# Side-chain changes in a minibinder against a Solimonas DUF3261 protein

The target was a DUF3261 domain-containing protein from Solimonas.

Target sequence: MTSCHGMARTGRRAGRQNISNSQQPSEFVFNFRSSSCIAPIAAALLLAACANGPAARPATGAATTLPLLPPASLGAPLQAQQILHAAYGSDEATLQCVVETDATLLSIVCLTALGQRVFTLTYDGHELKALRAPFAPGSIDPQRIVADLQLAYWPLAALQPAWQGAGYGVSEPRPGLRRVVRDGRLFAEVHSAAPALSNGHGAAWSARVWLVNFAYGYALDIETQVAAE

Starting binder: MKYSGDWLSNAIELLIEILKEMAEESGSKKLEKLFKKYTKKLEKLLEKVEEDEENEEEYADEVFELLKEYLKDEKKIEKEEEEEEEEE

Predicted starting complex, target first:
Amino acid sequence: MTSCHGMARTGRRAGRQNISNSQQPSEFVFNFRSSSCIAPIAAALLLAACANGPAARPATGAATTLPLLPPASLGAPLQAQQILHAAYGSDEATLQCVVETDATLLSIVCLTALGQRVFTLTYDGHELKALRAPFAPGSIDPQRIVADLQLAYWPLAALQPAWQGAGYGVSEPRPGLRRVVRDGRLFAEVHSAAPALSNGHGAAWSARVWLVNFAYGYALDIETQVAAE
Amino acid sequence: MKYSGDWLSNAIELLIEILKEMAEESGSKKLEKLFKKYTKKLEKLLEKVEEDEENEEEYADEVFELLKEYLKDEKKIEKEEEEEEEEE
């Protein structure tokens, strides 16, 4: 499992487009024998390892498939291009993705910086279909890709019931911050340069967005260009 | 316009808060040192951001580079601790 990557991407590409961001997670069940119980970071700890072994560690505790929302719950159709810089452990990747979504279908196609198709996926609210290139990292999980996209950009009112049903709390403690917890432990955060997550809307697509998943130990830096309307 | 510095400062402050909590609750000396190391790096960068609101994108790039370094170092420590436990 793994770690995926080894990219020497160092500088940033973007020039200018600017493509074109309390409670207390202190309550945790301690089995510090499993090394670095903190991994909750670290939940990862439990299994970043998760690594470990081909099997899904998350399947043990989380057992949860991350929730996916109907495409219509975004509230309006959208077409956009994204540049994603992903970091996971010592691995990193840059992807160029096209996102198209309307009331019935969400479609995502991602390419390498050289234009090679890495994966395609579609989700119609019931069935998630994905095709991966043979060279695509095995760590690419279509369910998580859609869940991350929706966590960043879908309305809070749509997310909260679905995520609660899967055992996660989603909140917006401060403007530009969306936070996810499970069992009192920090799972992920979305930071957005847009001024308003405050009204329950997701990040503005044109704003720079960071998603940090503390449980799985990865981060995304997302810059989006929305198609002209 | 000073608006743009607010989101980045807030994001850095939140990351610092998280790292400090992790350091207080860590059961691993190596991880505790890691959390404190990146807390200090982020604090220095926060000072720069608060003093210079015109270079937000360059500073945001620096923050993300620190996140990448953090994830890399954290993963290395996890592997080292797993190997030590298996050798016992």

All structures and binding outcomes here were predicted by computer, not measured.

## Design 1: M22F

Upon M22F, the complex was predicted to form far more readily than with the starting binder. In binder helix 1, M22 had touched only target F214. F22 kept that contact and added target A56, R57 and L186. A broad, rigid ring probably filled this largely nonpolar site better than flexible methionine, though the binder also adopted a different pose. M22F became the template, the best design so far and the basis for further changes.

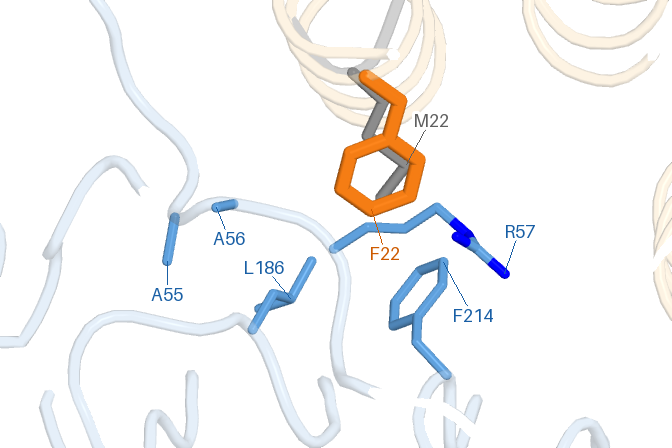
M22F near target A55, A56, R57, L186 and F214, with the old binder overlaid on the new pose, the old side chain gray, the new one orange and target residues blue. Here and below, any dashes link polar atoms that lie close in one sampled model; the text follows the consensus of the predictions, so the two can differ.

## Design 2: A11V

The short version for A11V: likely no change in binding. In helix 1, A11 had rested against target H191, and valine also reached target W210. The pose shifted, with binder Y3 gaining target A193 and R208 while binder L14 lost target R174 and H191. These effects may have cancelled, and the template stayed.

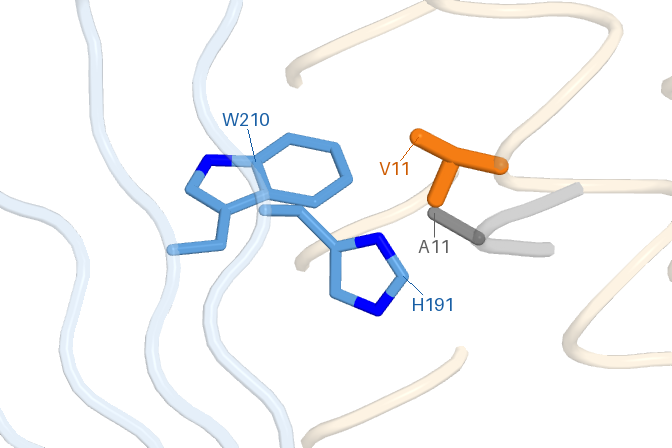
A11V beside target H191 and W210.

## Design 3: L14D+K75H

Taken as a pair, L14D+K75H was predicted to bind more tightly than the template. L14, in helix 1, had lain against target R174, L177 and H191. D14 kept touching H191, hydrogen-bonded to it and formed a salt bridge with target R179, despite the nearby negative charge of target E189. In helix 3, K75 had only grazed target G89 and Y216, whereas H75 settled against G89. Binder Y3 also gained target A193 and R208 as the pose shifted.

Aspartate plausibly suited this polar, arginine-bearing patch, but neither change was tried separately, so neither could take the credit. Both joined M22F in the template.

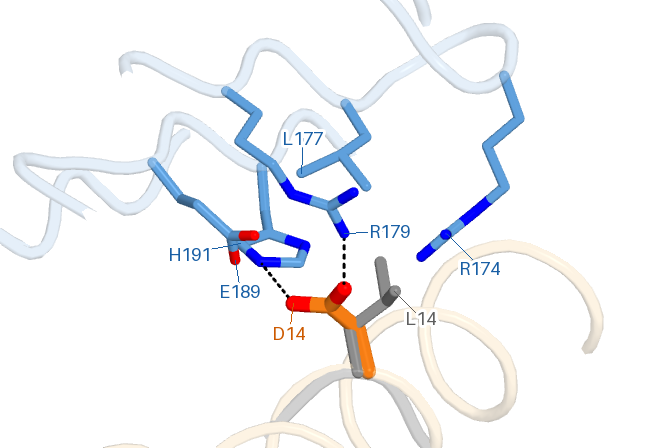
L14D with target R174, L177, R179, E189 and H191, the old binder overlaid on the new pose.

## Design 4: Y3P+E86K

The Y3P+E86K variant was likely to bind about as well as the template. Binder loop residue Y3 had touched target A193 and hydrogen-bonded to target R208, while proline held no lasting contact in the new pose. Binder position 86 had none with either charge. The tyrosine therefore looked dispensable, but neither change was kept.

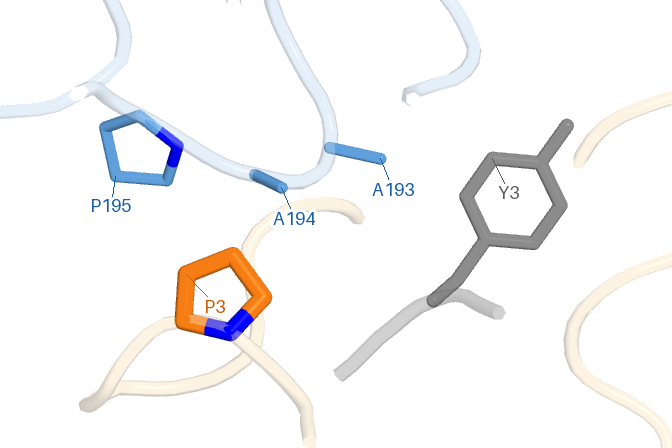
Y3P near target A193, A194 and P195, the old binder overlaid on the new pose.

## Design 5: E78M

With E78M, the modelled complex formed about as readily as the template's. E78, in helix 3, had touched target Q23 and formed a salt bridge with target R57. In a different pose, methionine merely brushed target R12. The bridge apparently contributed little, as is common for exposed ion pairs. The template kept E78.

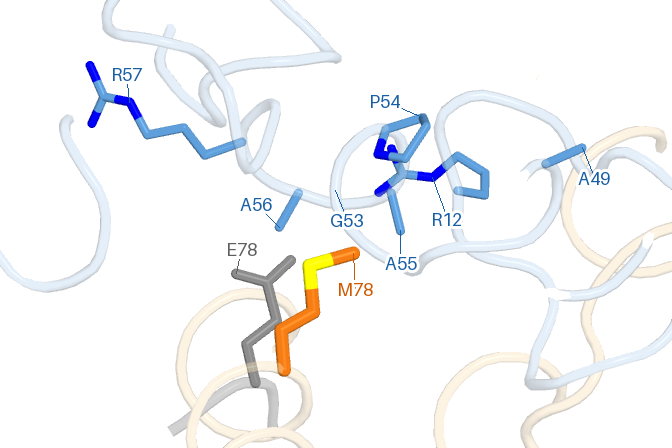
E78M with nearby target residues, including R12 and R57.

## Design 6: F64W

In short, F64W likely left binding unchanged. F64, in helix 3, had sat against target W210, A219, L220 and D221. Tryptophan traded W210 for target H85 and A87, and binder E57 and D61 moved away from the like charges of target E223 and D221. This strand surface seemed to accept either ring, and F64 stayed.

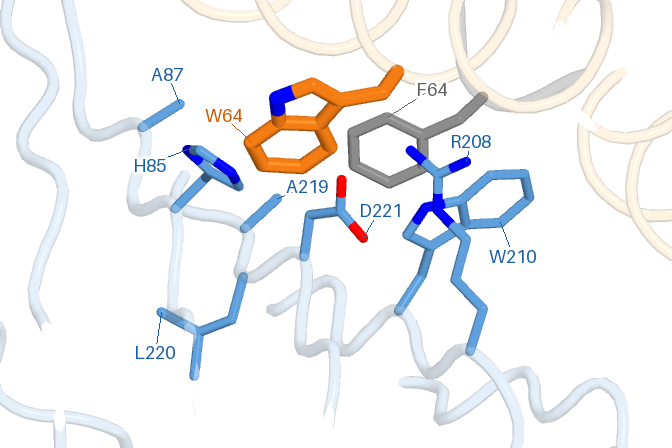
F64W among target H85, A87, R208, W210, A219, L220 and D221.

## Design 7: A11V

Taken alone on the updated template, A11V was expected to bind about as tightly as its parent. Alanine already touched target H191 and W210 here, so valine's extra methyl groups found no new partner. Binder W7 gained target H191, and the same acidic pairs separated as in design 6, without evident benefit. A11 stayed.

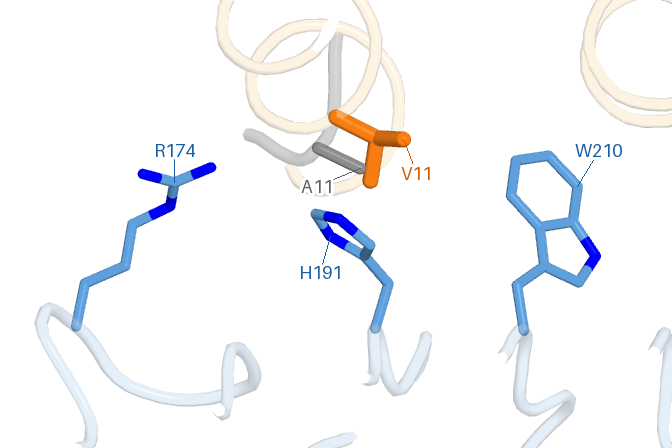
A11V beside target R174, H191 and W210.

## Design 8: S28A

The S28A variant was likely to match the template's binding. This binder loop position had no persistent target contact with or without its hydroxyl. Binder Y3 lost its hold on target R208, again suggesting that interaction mattered little. The change was dropped.

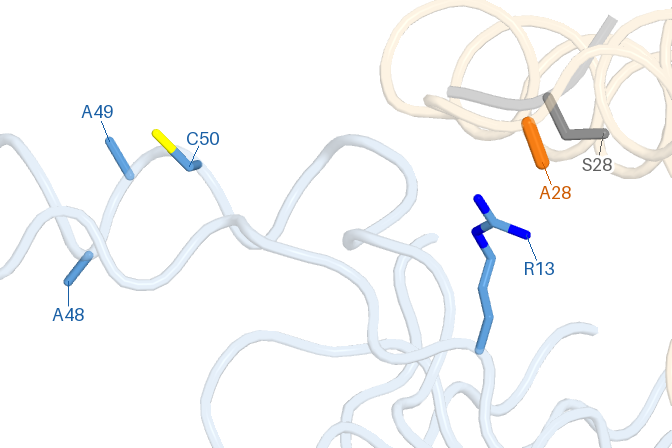
S28A with target R13, A48, A49 and C50.

## Design 9: A11V+F64W

Upon A11V+F64W, the complex was predicted to form as readily as before. V11 kept alanine's partners, target H191 and W210, while W64 kept phenylalanine's and added target H85. Elsewhere, binder M1 reached target R208 and E223, and binder W7 reached H191. The contacts did not explain why this extra packing brought no gain. Neither change was carried forward.

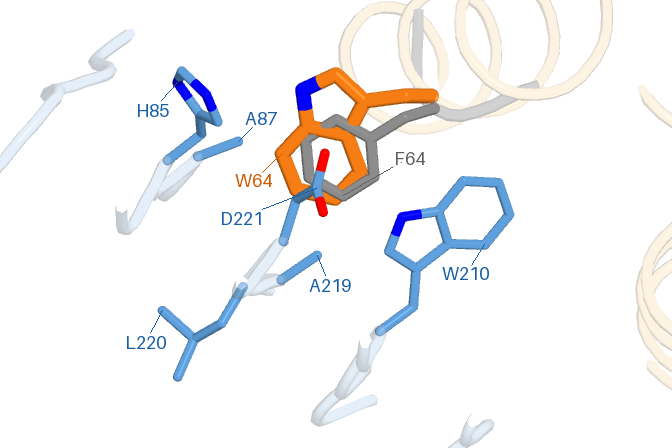
F64W among target H85, A87, W210, A219, L220 and D221.

## Design 10: S26T

The short version for S26T: likely the same binding. Neither serine nor the bulkier threonine engaged the target steadily from this binder loop, which probably explained the tie. The template stood.

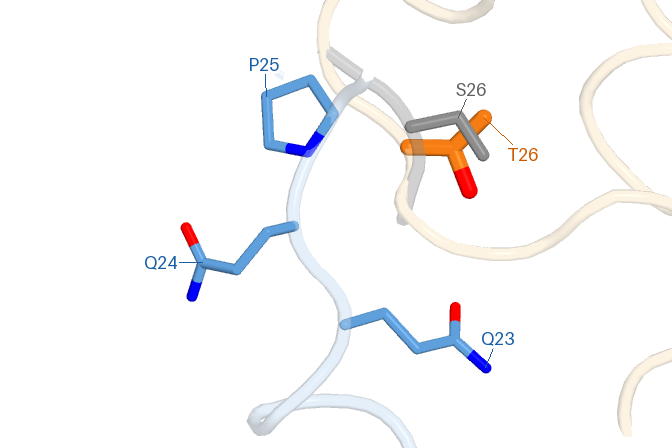
S26T near target Q23, Q24 and P25, the old binder overlaid on the new pose.

## Design 11: W7F+F64W

Taken together, W7F+F64W gave about the template's predicted affinity. In helix 1, F7 retained tryptophan's contacts with target S192, A193 and W210 and added target H191, so the smaller ring seemed sufficient here. W64 lost W210 but gained target H85, A86 and A87. Both changes were set aside.

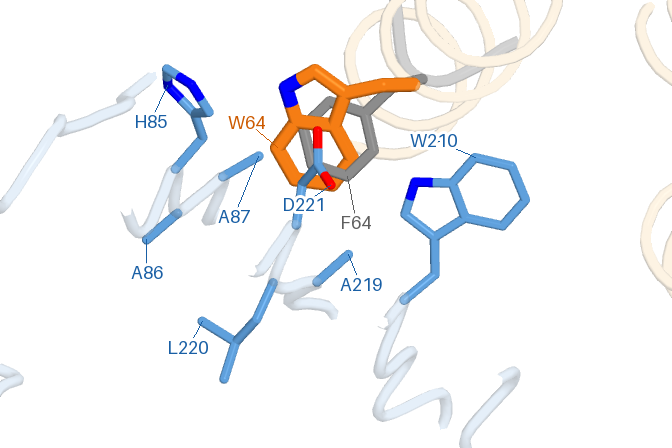
F64W among target H85, A86, A87, W210, A219, L220 and D221.

## Design 12: W7F+E78M

The W7F+E78M variant was expected to bind about as avidly as the template. F7 again added target H191 to tryptophan's contacts. M78 lost target Q23 and the salt bridge to target R57, but still leaned on that arginine. Nonpolar contact may have substituted for charge pairing. Neither change was kept.

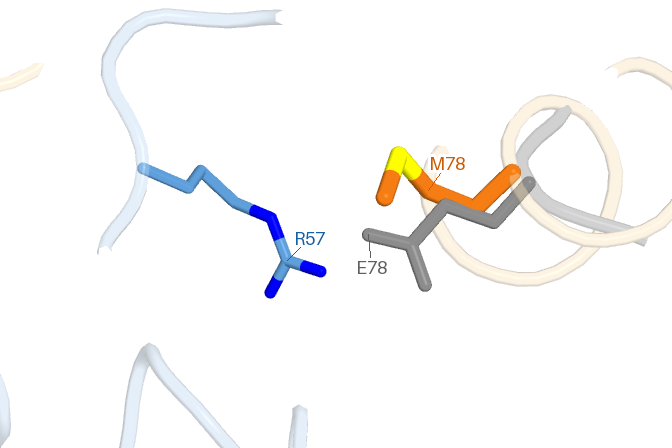
E78M beside target R57, the old binder overlaid on the new pose.

## Design 13: E78N

After E78N, the computed complex formed about as readily as the template's. The shorter, neutral asparagine lost target Q23 and replaced the salt bridge to target R57 with a hydrogen bond. As with methionine, this suggested that the negative charge was optional. E78 remained.

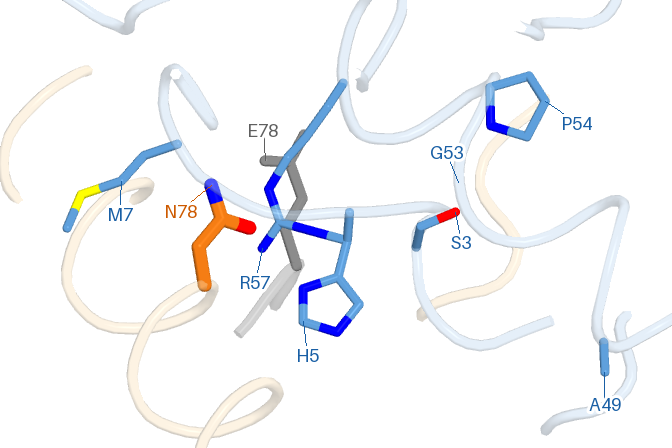
E78N with surrounding target residues, including H5, P54 and R57.

## Design 14: E86D

Briefly, E86D likely made no difference to binding. Near the end of helix 3, neither acid held a stable target contact. Binder Y3 slipped off target R208, and binder A60 off target W210, at no apparent cost. The template was unchanged.

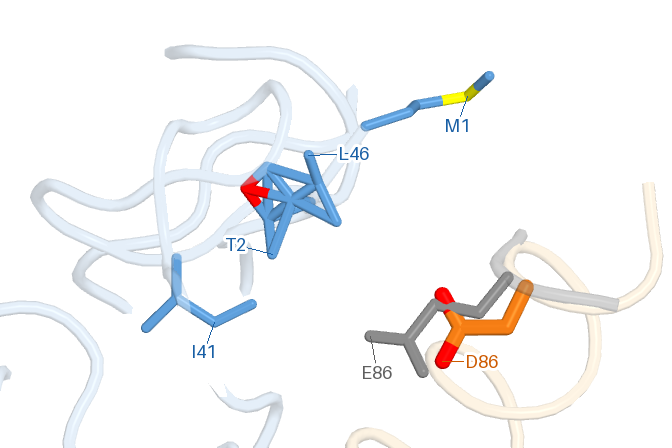
E86D with target M1, T2, I41 and L46.

## Design 15: E86V

On its own, E86V was predicted to bind about as tightly as the template. Like glutamate, lysine and aspartate, valine found no steady partner, so this position probably lay outside the interface. Binder Y3 lost its hydrogen bond to target R208. The change was not kept.

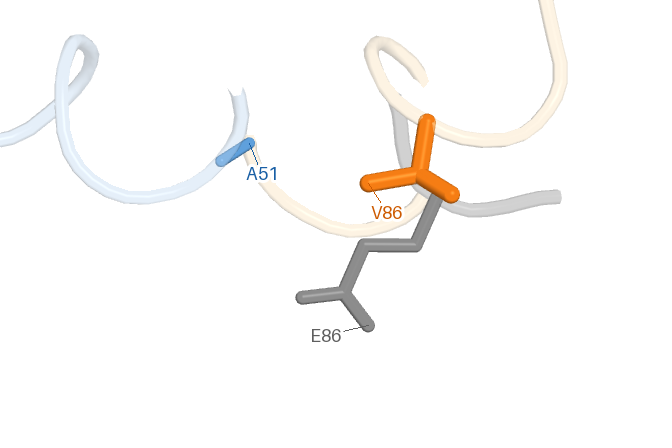
E86V near target A51, the old binder overlaid on the new pose.

## The best design: M22F+L14D+K75H

Overall, M22F+L14D+K75H came out best, with a confidently modelled interface and far better predicted binding than the start.

Final binder: MKYSGDWLSNAIEDLIEILKEFAEESGSKKLEKLFKKYTKKLEKLLEKVEEDEENEEEYADEVFELLKEYLKDEHKIEKEEEEEEEEE

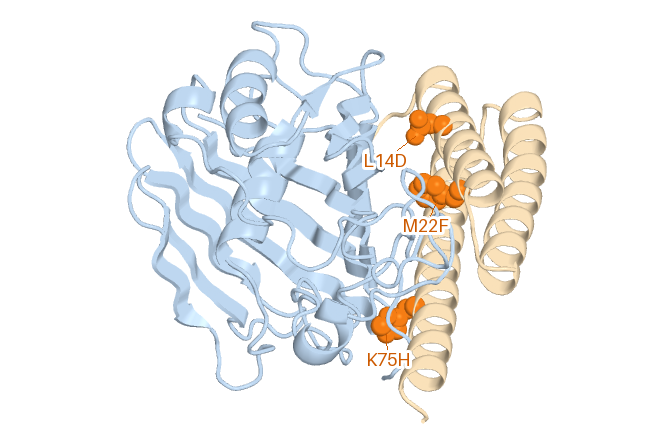
The whole final complex, with the target pale blue, the binder pale orange and the side chains from M22F+L14D+K75H as orange spheres.

## What the predictions favored

The clearest preference was for phenylalanine at binder position 22, against target A56 and F214. The predictions also favored, as a pair, aspartate at 14 facing target R179 and H191, and histidine at 75 against target G89.

A nonpolar core appeared to carry much of the remaining interface. Binder W7, L8, A11, A60, V63 and F64 surrounded target W210, binder I18 met target L186 and F214, and binder L71 covered target G217 to A219. Either phenylalanine or tryptophan served at binder positions 7 and 64, and alanine or valine at 11. Salt bridges from binder D61 and K68 to target R208 and E92, respectively, were present but never tested.

No design was predicted to bind plainly worse, so the things to avoid were mostly unproductive changes to the binder: adding bulk at 11 or 64, tuning the peripheral contacts at 3 and 78, and varying 26, 28 or 86, which never held on to the target.